# Fitting a minibinder to the helical face of RecX

The chosen site on the regulatory protein RecX, from Chloroflexota, posed a problem of mixed chemistry. Hydrocarbon side chains lay among amides, hydroxyls and charges, and a binder had to cover the former without depriving the latter of hydrogen-bond partners. All structures and binding effects described here were computed, not measured.

Target sequence, possibly a single domain: MTTSYDPNKTTERAFLEAIKYISYRPRTEHETRTKLLKSNFQSKVVETTITRCYENNLLNDHQFATLWVESRSNSNPKSIFLIKRELMEKGINREISTAATQSISDEQNIIKATHKKSRSIRHLSKDQFNKKLTNHLLRKGFNIHLIQKVTCEAWTNRNNN

Starting 86-residue minibinder: MSEEKSEEKSEIRKTVEEIAAKALERIEKFLEEEEDPKEFLKFINEARAKLRKLADKHPDKEEADAMARAVKVLSNIFFEVFRALR

Predicted starting complex, target first:
Amino acid sequence: MTTSYDPNKTTERAFLEAIKYISYRPRTEHETRTKLLKSNFQSKVVETTITRCYENNLLNDHQFATLWVESRSNSNPKSIFLIKRELMEKGINREISTAATQSISDEQNIIKATHKKSRSIRHLSKDQFNKKLTNHLLRKGFNIHLIQKVTCEAWTNRNNN
Amino acid sequence: MSEEKSEEKSEIRKTVEEIAAKALERIEKFLEEEEDPKEFLKFINEARAKLRKLADKHPDKEEADAMARAVKVLSNIFFEVFRALR
């Protein structure tokens, strides 16, 4: 047989595929490993490629989780429960997810979410305002007890900056 | 030659490094609010697409490592956008 398998060429192809995959958006280690396995690279090649990704700072699950949590606390405020579920769906393990969310609280995040939503609906009647705000906060994963606390004064404060 | 001449950068490597340099310059303008967010995101998405096309040209190891560095820059920019939103 004149055809030969070149391990260096296969390892390079796996790394290029990882580069392409990550170039669409930041990825977790789990997402990247899964992608390479689905591309039929052997486990040994996949693990070598993951190591090379770390050496090139392309993967960092701690950094991913920290930045994800920061985004979901400031620009799109969500509950800790929903943030952790999103991280789990990305393949971040429980220990990293818990560490990344230690610096935030549902009490702080719901205030941010309420303020942002109230600005966009402040023109509505009280009944419609309260209904839309409550539904919004439910979709952001906050518990009903906390929602009731913030909605109690949100109408009155809807024009505050 | 008494010294190995500096190897001239390949076309792929030059393009990759230019993409990274421009992205770093553009993020500064975005953070200073001097650029339309839609135009900034269009630039970043085009940069990502260009890197993917270069990966299909079978870059050598040195070129692939340069592409990895550019992808890292673009990944950091992705998260900087989230930090800039308050």

The binder faced the target mainly with its second and third helices. Each step altered the parent sequence, meaning the best design so far, and was judged against it. Changed positions always belong to the binder.

## The third helix and its approaches

The opening step changed K to M at position 61, A to E at 64 and K to R at 72. The modelled interface deteriorated sharply. These positions had touched target R52, F15 and N57, respectively, but the variant had no reliable placement. A carboxylate against the F15 ring may have been costly, though that change was not tested alone.

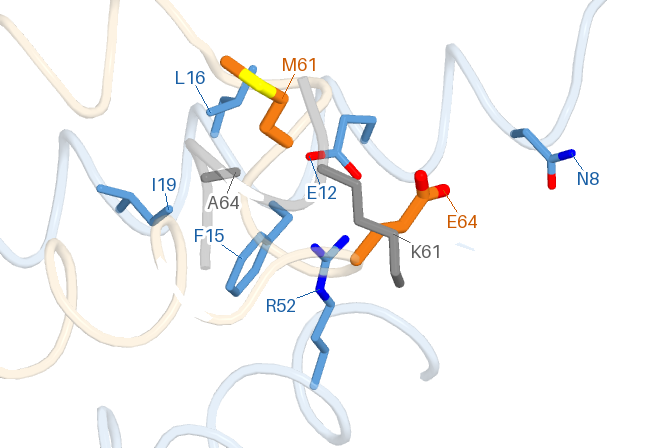
A to E at 64 and K to M at 61 are overlaid on the parent pose near target F15, L16 and R52, with old side chains gray, new ones orange and target residues blue. Only one of the repeated predictions is pictured each time, with dashes for its possible hydrogen bonds; the discussion ignores those that don't recur across predictions.

Step 2 combined R to I at position 52, M to E at 67, K to H at 72 and F to H at 79, and came out far behind in the prediction. No dependable pose emerged. Isoleucine could not reproduce the binder arginine's hydrogen bond to target Y24, and histidine offered a more polar ring where F79 had met target P26, F64 and L67.

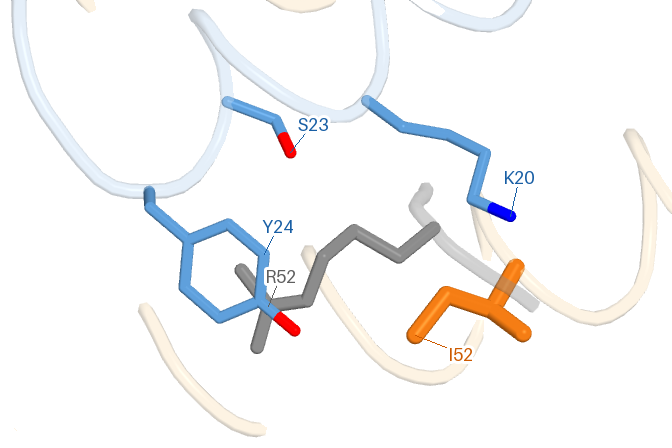
R to I at 52 is overlaid on the parent pose beside target K20, S23 and Y24.

In step 3, K to R at position 61, F to N at 79 and L to M at 85 were strongly disfavored by the calculation. Binder R61 sat near the like charge of target R52, N79 only grazed target P26 and L67, and M85 stayed out of contact. Binder R48, F78 and F82 also lost their packing, suggesting a widespread loosening.

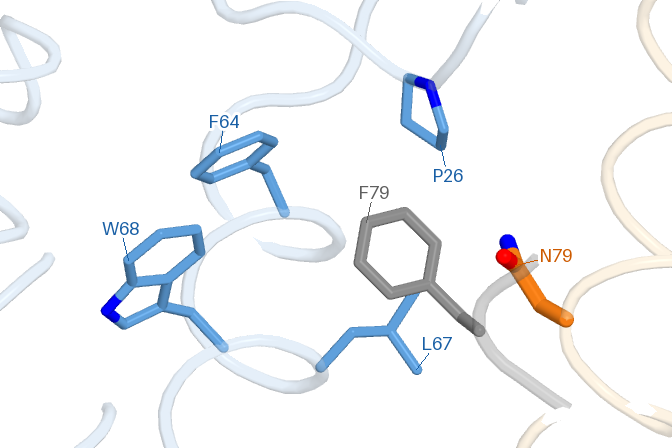
F to N at 79 is shown with target P26, F64 and L67.

Step 4 made a single change, F to Y at position 79, which was predicted to diminish binding greatly. One added hydroxyl left the complex without a credible pose. The nonpolar patch of target P26, F64 and L67 probably offered it neither room nor a partner.

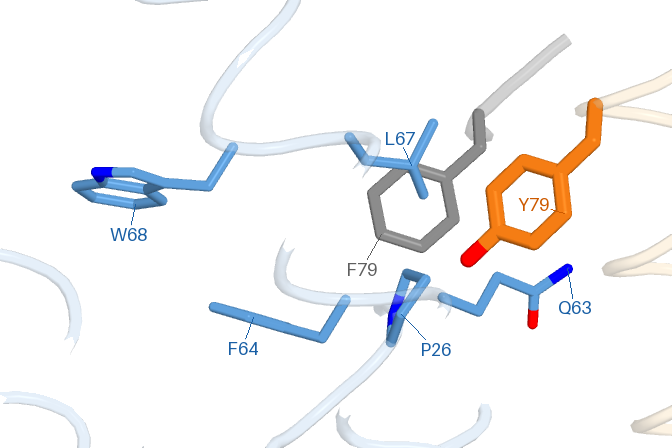
F to Y at 79 is shown among target P26, Q63, F64 and L67.

With K to R at position 61, F to Y at 82 and L to K at 85, step 5 fell far behind in the prediction. Binder F82 had rested on target S71, and L85 had made no lasting contact. The variant's placement was uncertain, and the old contacts did not explain the loss.

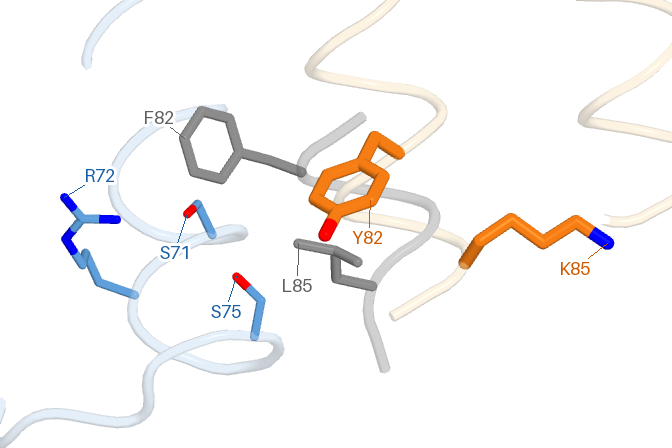
F to Y at 82 and L to K at 85 are overlaid on the parent pose near target S71, R72 and S75.

## The surface around target S23 and P26

Step 6 changed R to K at position 48, P to E at 59, K to I at 72 and L to T at 85. The calculation disfavored it heavily. The first three positions had touched target S23, L16 and N57, respectively. Losing proline's rigidity may have mattered, but no trustworthy pose remained to show it.

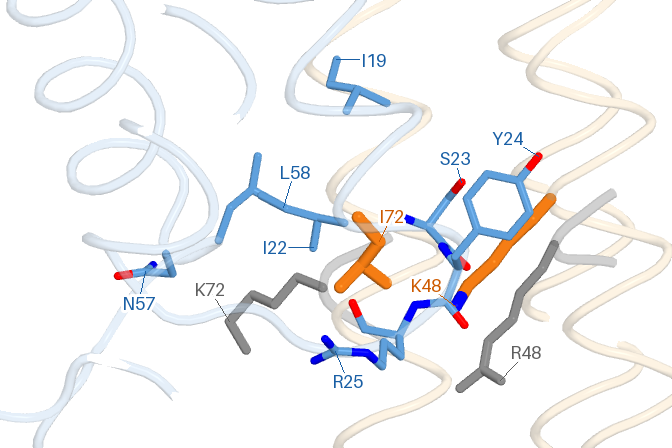
K to I at 72 and R to K at 48 are overlaid on the parent pose with target S23, Y24, N57 and L58.

R to I at position 52, V to M at 71, F to Y at 79 and R to Q at 86 made up step 7, and predicted binding dropped steeply. The binder again found no settled position. Methionine might have crowded the place of V71 against target I22, S23 and L58, but Y79 had already been damaging alone.

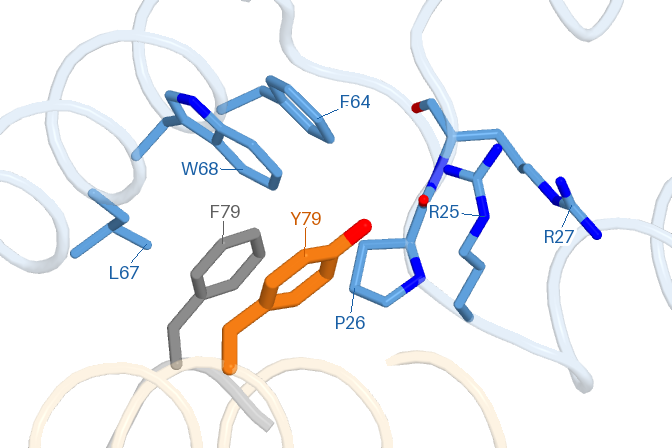
F to Y at 79 is overlaid on the parent pose near target P26, F64 and L67.

Step 8 brought R to V at position 48, R to M at 52, D to M at 65 and F to W at 78. The modelled interface deteriorated severely, leaving no reliable pose. Methionines could replace neither the hydrogen bond from position 52 to target Y24 nor the salt bridge from position 65 to target R52, a plausible but unisolated cause.

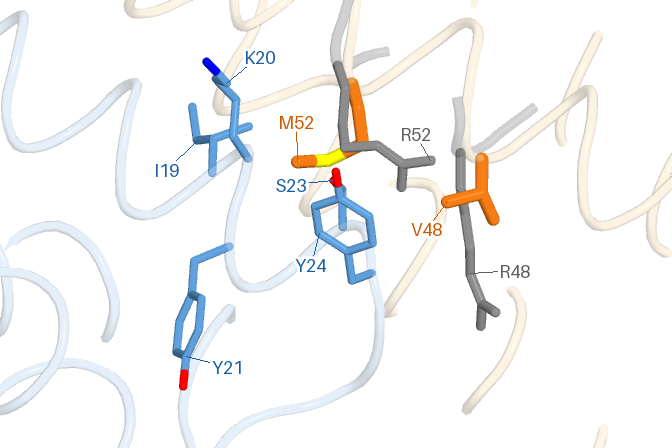
R to M at 52 and R to V at 48 are overlaid on the parent pose beside target K20, S23 and Y24.

In step 9, S to N at position 75 was predicted to boost binding, and the variant became the parent sequence. Serine had only skimmed target I22 and P26, whereas asparagine hydrogen-bonded to the I22 backbone and lay against P26. Its longer reach apparently let it satisfy a main-chain group. Binder D65 also gained a hydrogen bond to target N56, while F79 left target F64.

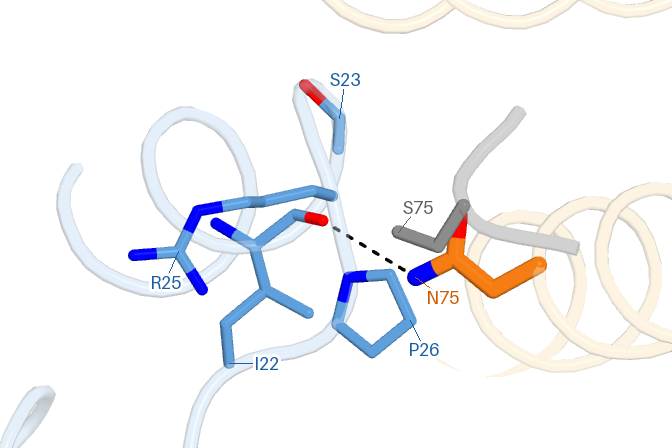
S to N at 75 is shown with target I22, S23 and P26.

## The polar rim and the ends of the interface

Step 10 changed E to R at position 11, P to K at 59 and R to N at 86, and was strongly disfavored by the calculation. Its pose was unresolved. Of the replaced residues, only P59 had made a firm contact, with target L16, so suspicion fell there without proof.

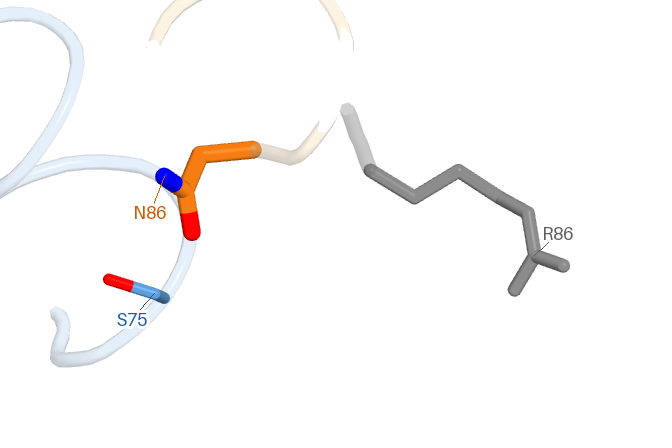
R to N at 86 is shown near target S75.

Step 11 joined A to W at position 55, K to D at 61, R to T at 69 and K to H at 72. Predicted binding diminished greatly, and no convincing complex formed. Tryptophan may have been too bulky where alanine met target K20. Binder R69 and K72 had also supplied hydrogen bonds to target N56 and Q63, respectively.

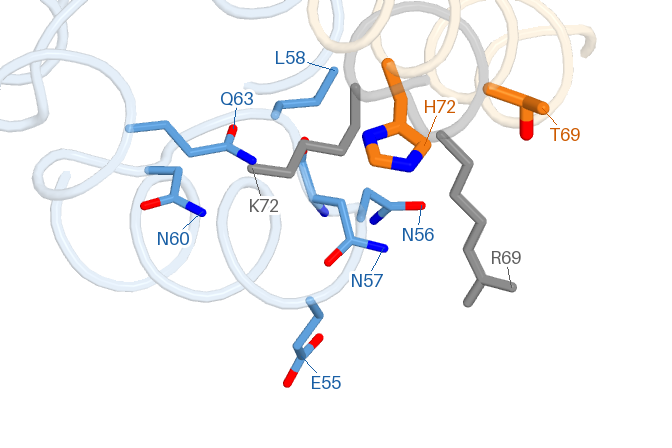
K to H at 72 and R to T at 69 are shown beside target N56, N57 and Q63.

For step 12, the changes were K to A at position 72, F to I at 79, F to Q at 82 and R to N at 86. The modelled interface improved, and all were carried forward. Binder A72 gave up the bond to target Q63 but nestled against N57 and L58. Binder I79 covered target P26 as well as L67, consistent with a preference for pure hydrocarbon there. Binder Q82 lost contact and N86 merely brushed target S75; no single change could claim the gain.

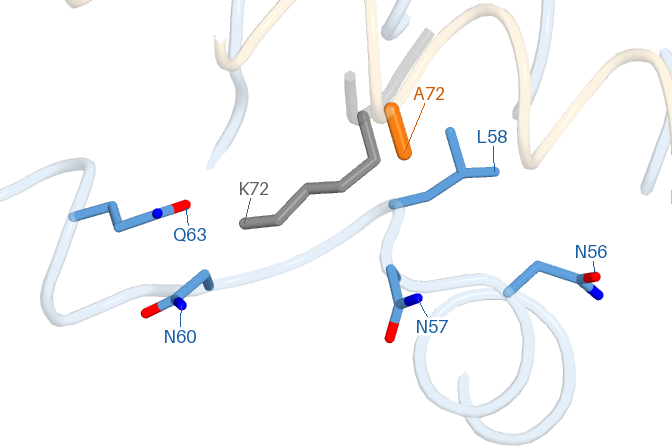
K to A at 72 is shown with target N57, L58 and Q63.

Step 13 changed R to A at position 48, R to E at 52, D to E at 65 and R to I at 69, and landed far behind in the prediction. No pose could be trusted. Binder R48 and R52 had hydrogen-bonded to the backbone of target S23, while D65 and R69 had bonded to target N56. Disturbing both networks together was probably too much.

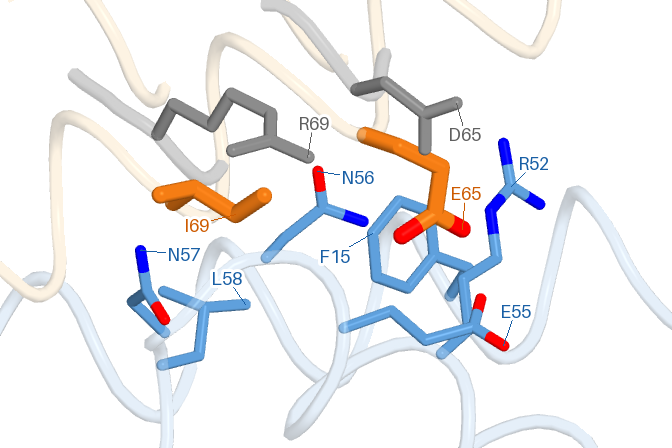
D to E at 65 and R to I at 69 are overlaid on the parent pose near target R52 and N56.

Step 14, D to Q at position 65 alone, was predicted to diminish binding. Glutamine hydrogen-bonded to target R52 and N56 but could not form the salt bridge, and binder K61 lost its hold on that arginine. Aspartate's charge, and perhaps its shortness, seemed to matter.

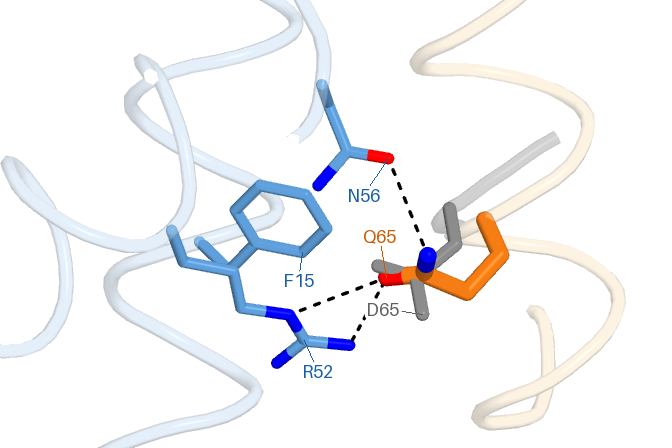
D to Q at 65 is shown with target F15, R52 and N56.

## The flanks and center of the contact surface

L to V at position 51, K to Y at 61 and F to W at 78 formed step 15, which came out ahead in the prediction and became the parent sequence. Binder F78 had drifted out of contact, but the broader tryptophan reached target P26 and L67. Binder Y61 touched little yet removed a positive charge near target R52, and V51 made no contact. Binder N76 gained a hydrogen bond to target Q63, while R69 released target N56. The credit could not be divided.

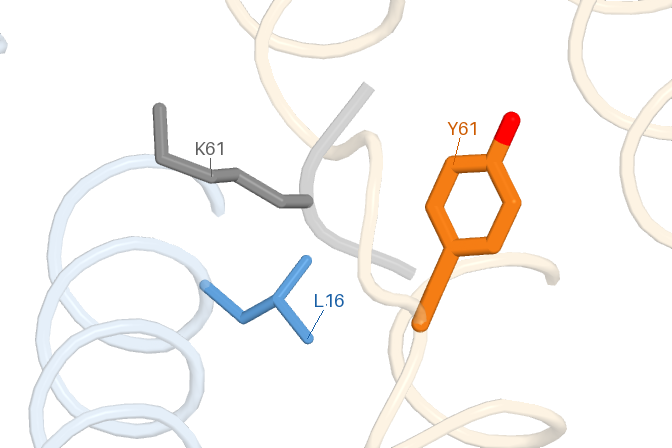
K to Y at 61 is shown near target L16, with the old binder laid onto the new pose.

In step 16, R to S at position 48, R to A at 52 and N to H at 86 were disfavored by the calculation. The shortened side chains kept some packing but lost the arginines' hydrogen bonds to target S23. Histidine stayed on target S71 without asparagine's bond to target S75. Lost polar pairing was the likely common cost.

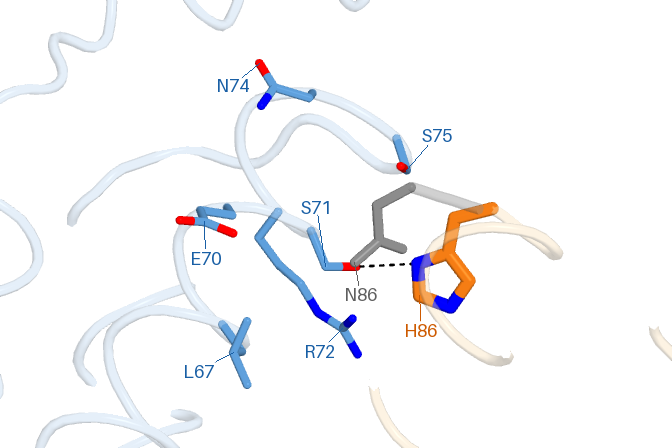
N to H at 86 is shown with target S71, N74 and S75.

Step 17 changed D to N at position 56, M to L at 67, V to A at 71 and N to M at 75. The modelled interface deteriorated. The salt bridge to target K20 became a hydrogen bond, leucine only grazed target I19, and alanine withdrew from target I22 and S23. Methionine covered target I22 and P26 but could not replace the backbone bond. Any of these losses could have contributed.

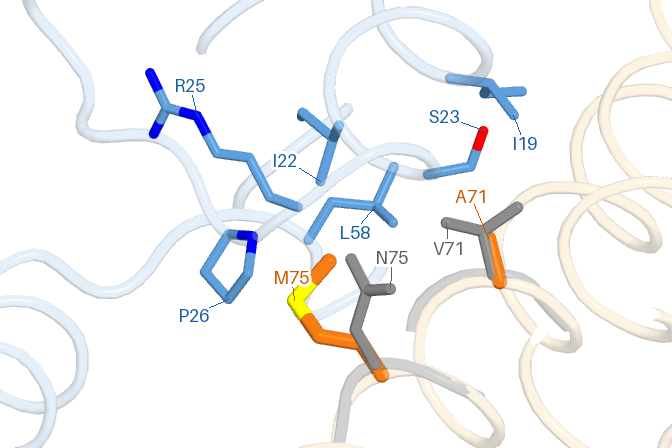
N to M at 75 and V to A at 71 are shown with target I22, S23, P26 and L58.

## What the site asked of a binder

The best design came from step 15 and stood far ahead of the start in the prediction, with a confidently modelled interface.

Final sequence: MSEEKSEEKSEIRKTVEEIAAKALERIEKFLEEEEDPKEFLKFINEARAKVRKLADKHPDYEEADAMARAVAVLNNIWIEVQRALN

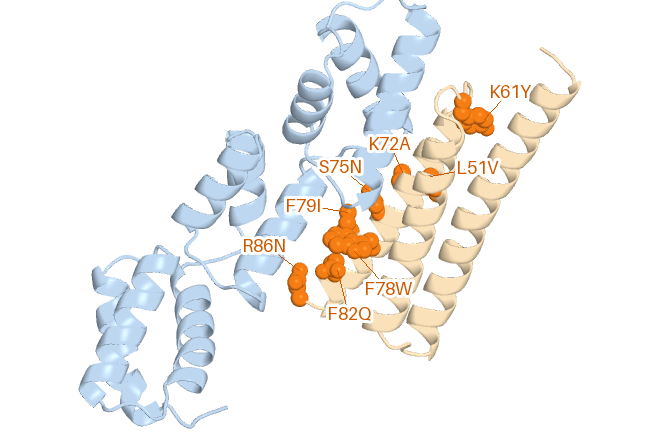
The final complex is shown with the target pale blue, the binder pale orange and side chains that differ from the start as orange spheres.

The predictions favored a compact nonpolar center, with binder A64, M67, A68 and V71 covering target F15, L16, I19, I22 and L58, and A72 beside target N57. Near target P26 and L67, they favored hydrophobic residues, finally W78 and I79, although both arrived with other changes.

Around this center, the calculations favored well-placed polar partners. Single changes supported asparagine at 75 for the target I22 backbone and aspartate at 65 for target R52 and N56. Less direct evidence supported arginines at 48 and 52 for target S23 and aspartate at 56 for target K20, while binder R83 retained its salt bridge to target E70. The predictions argued against tyrosine at 79, probably other polar groups there, neutralizing position 65, and stripping away the hydrogen-bond donors around target S23.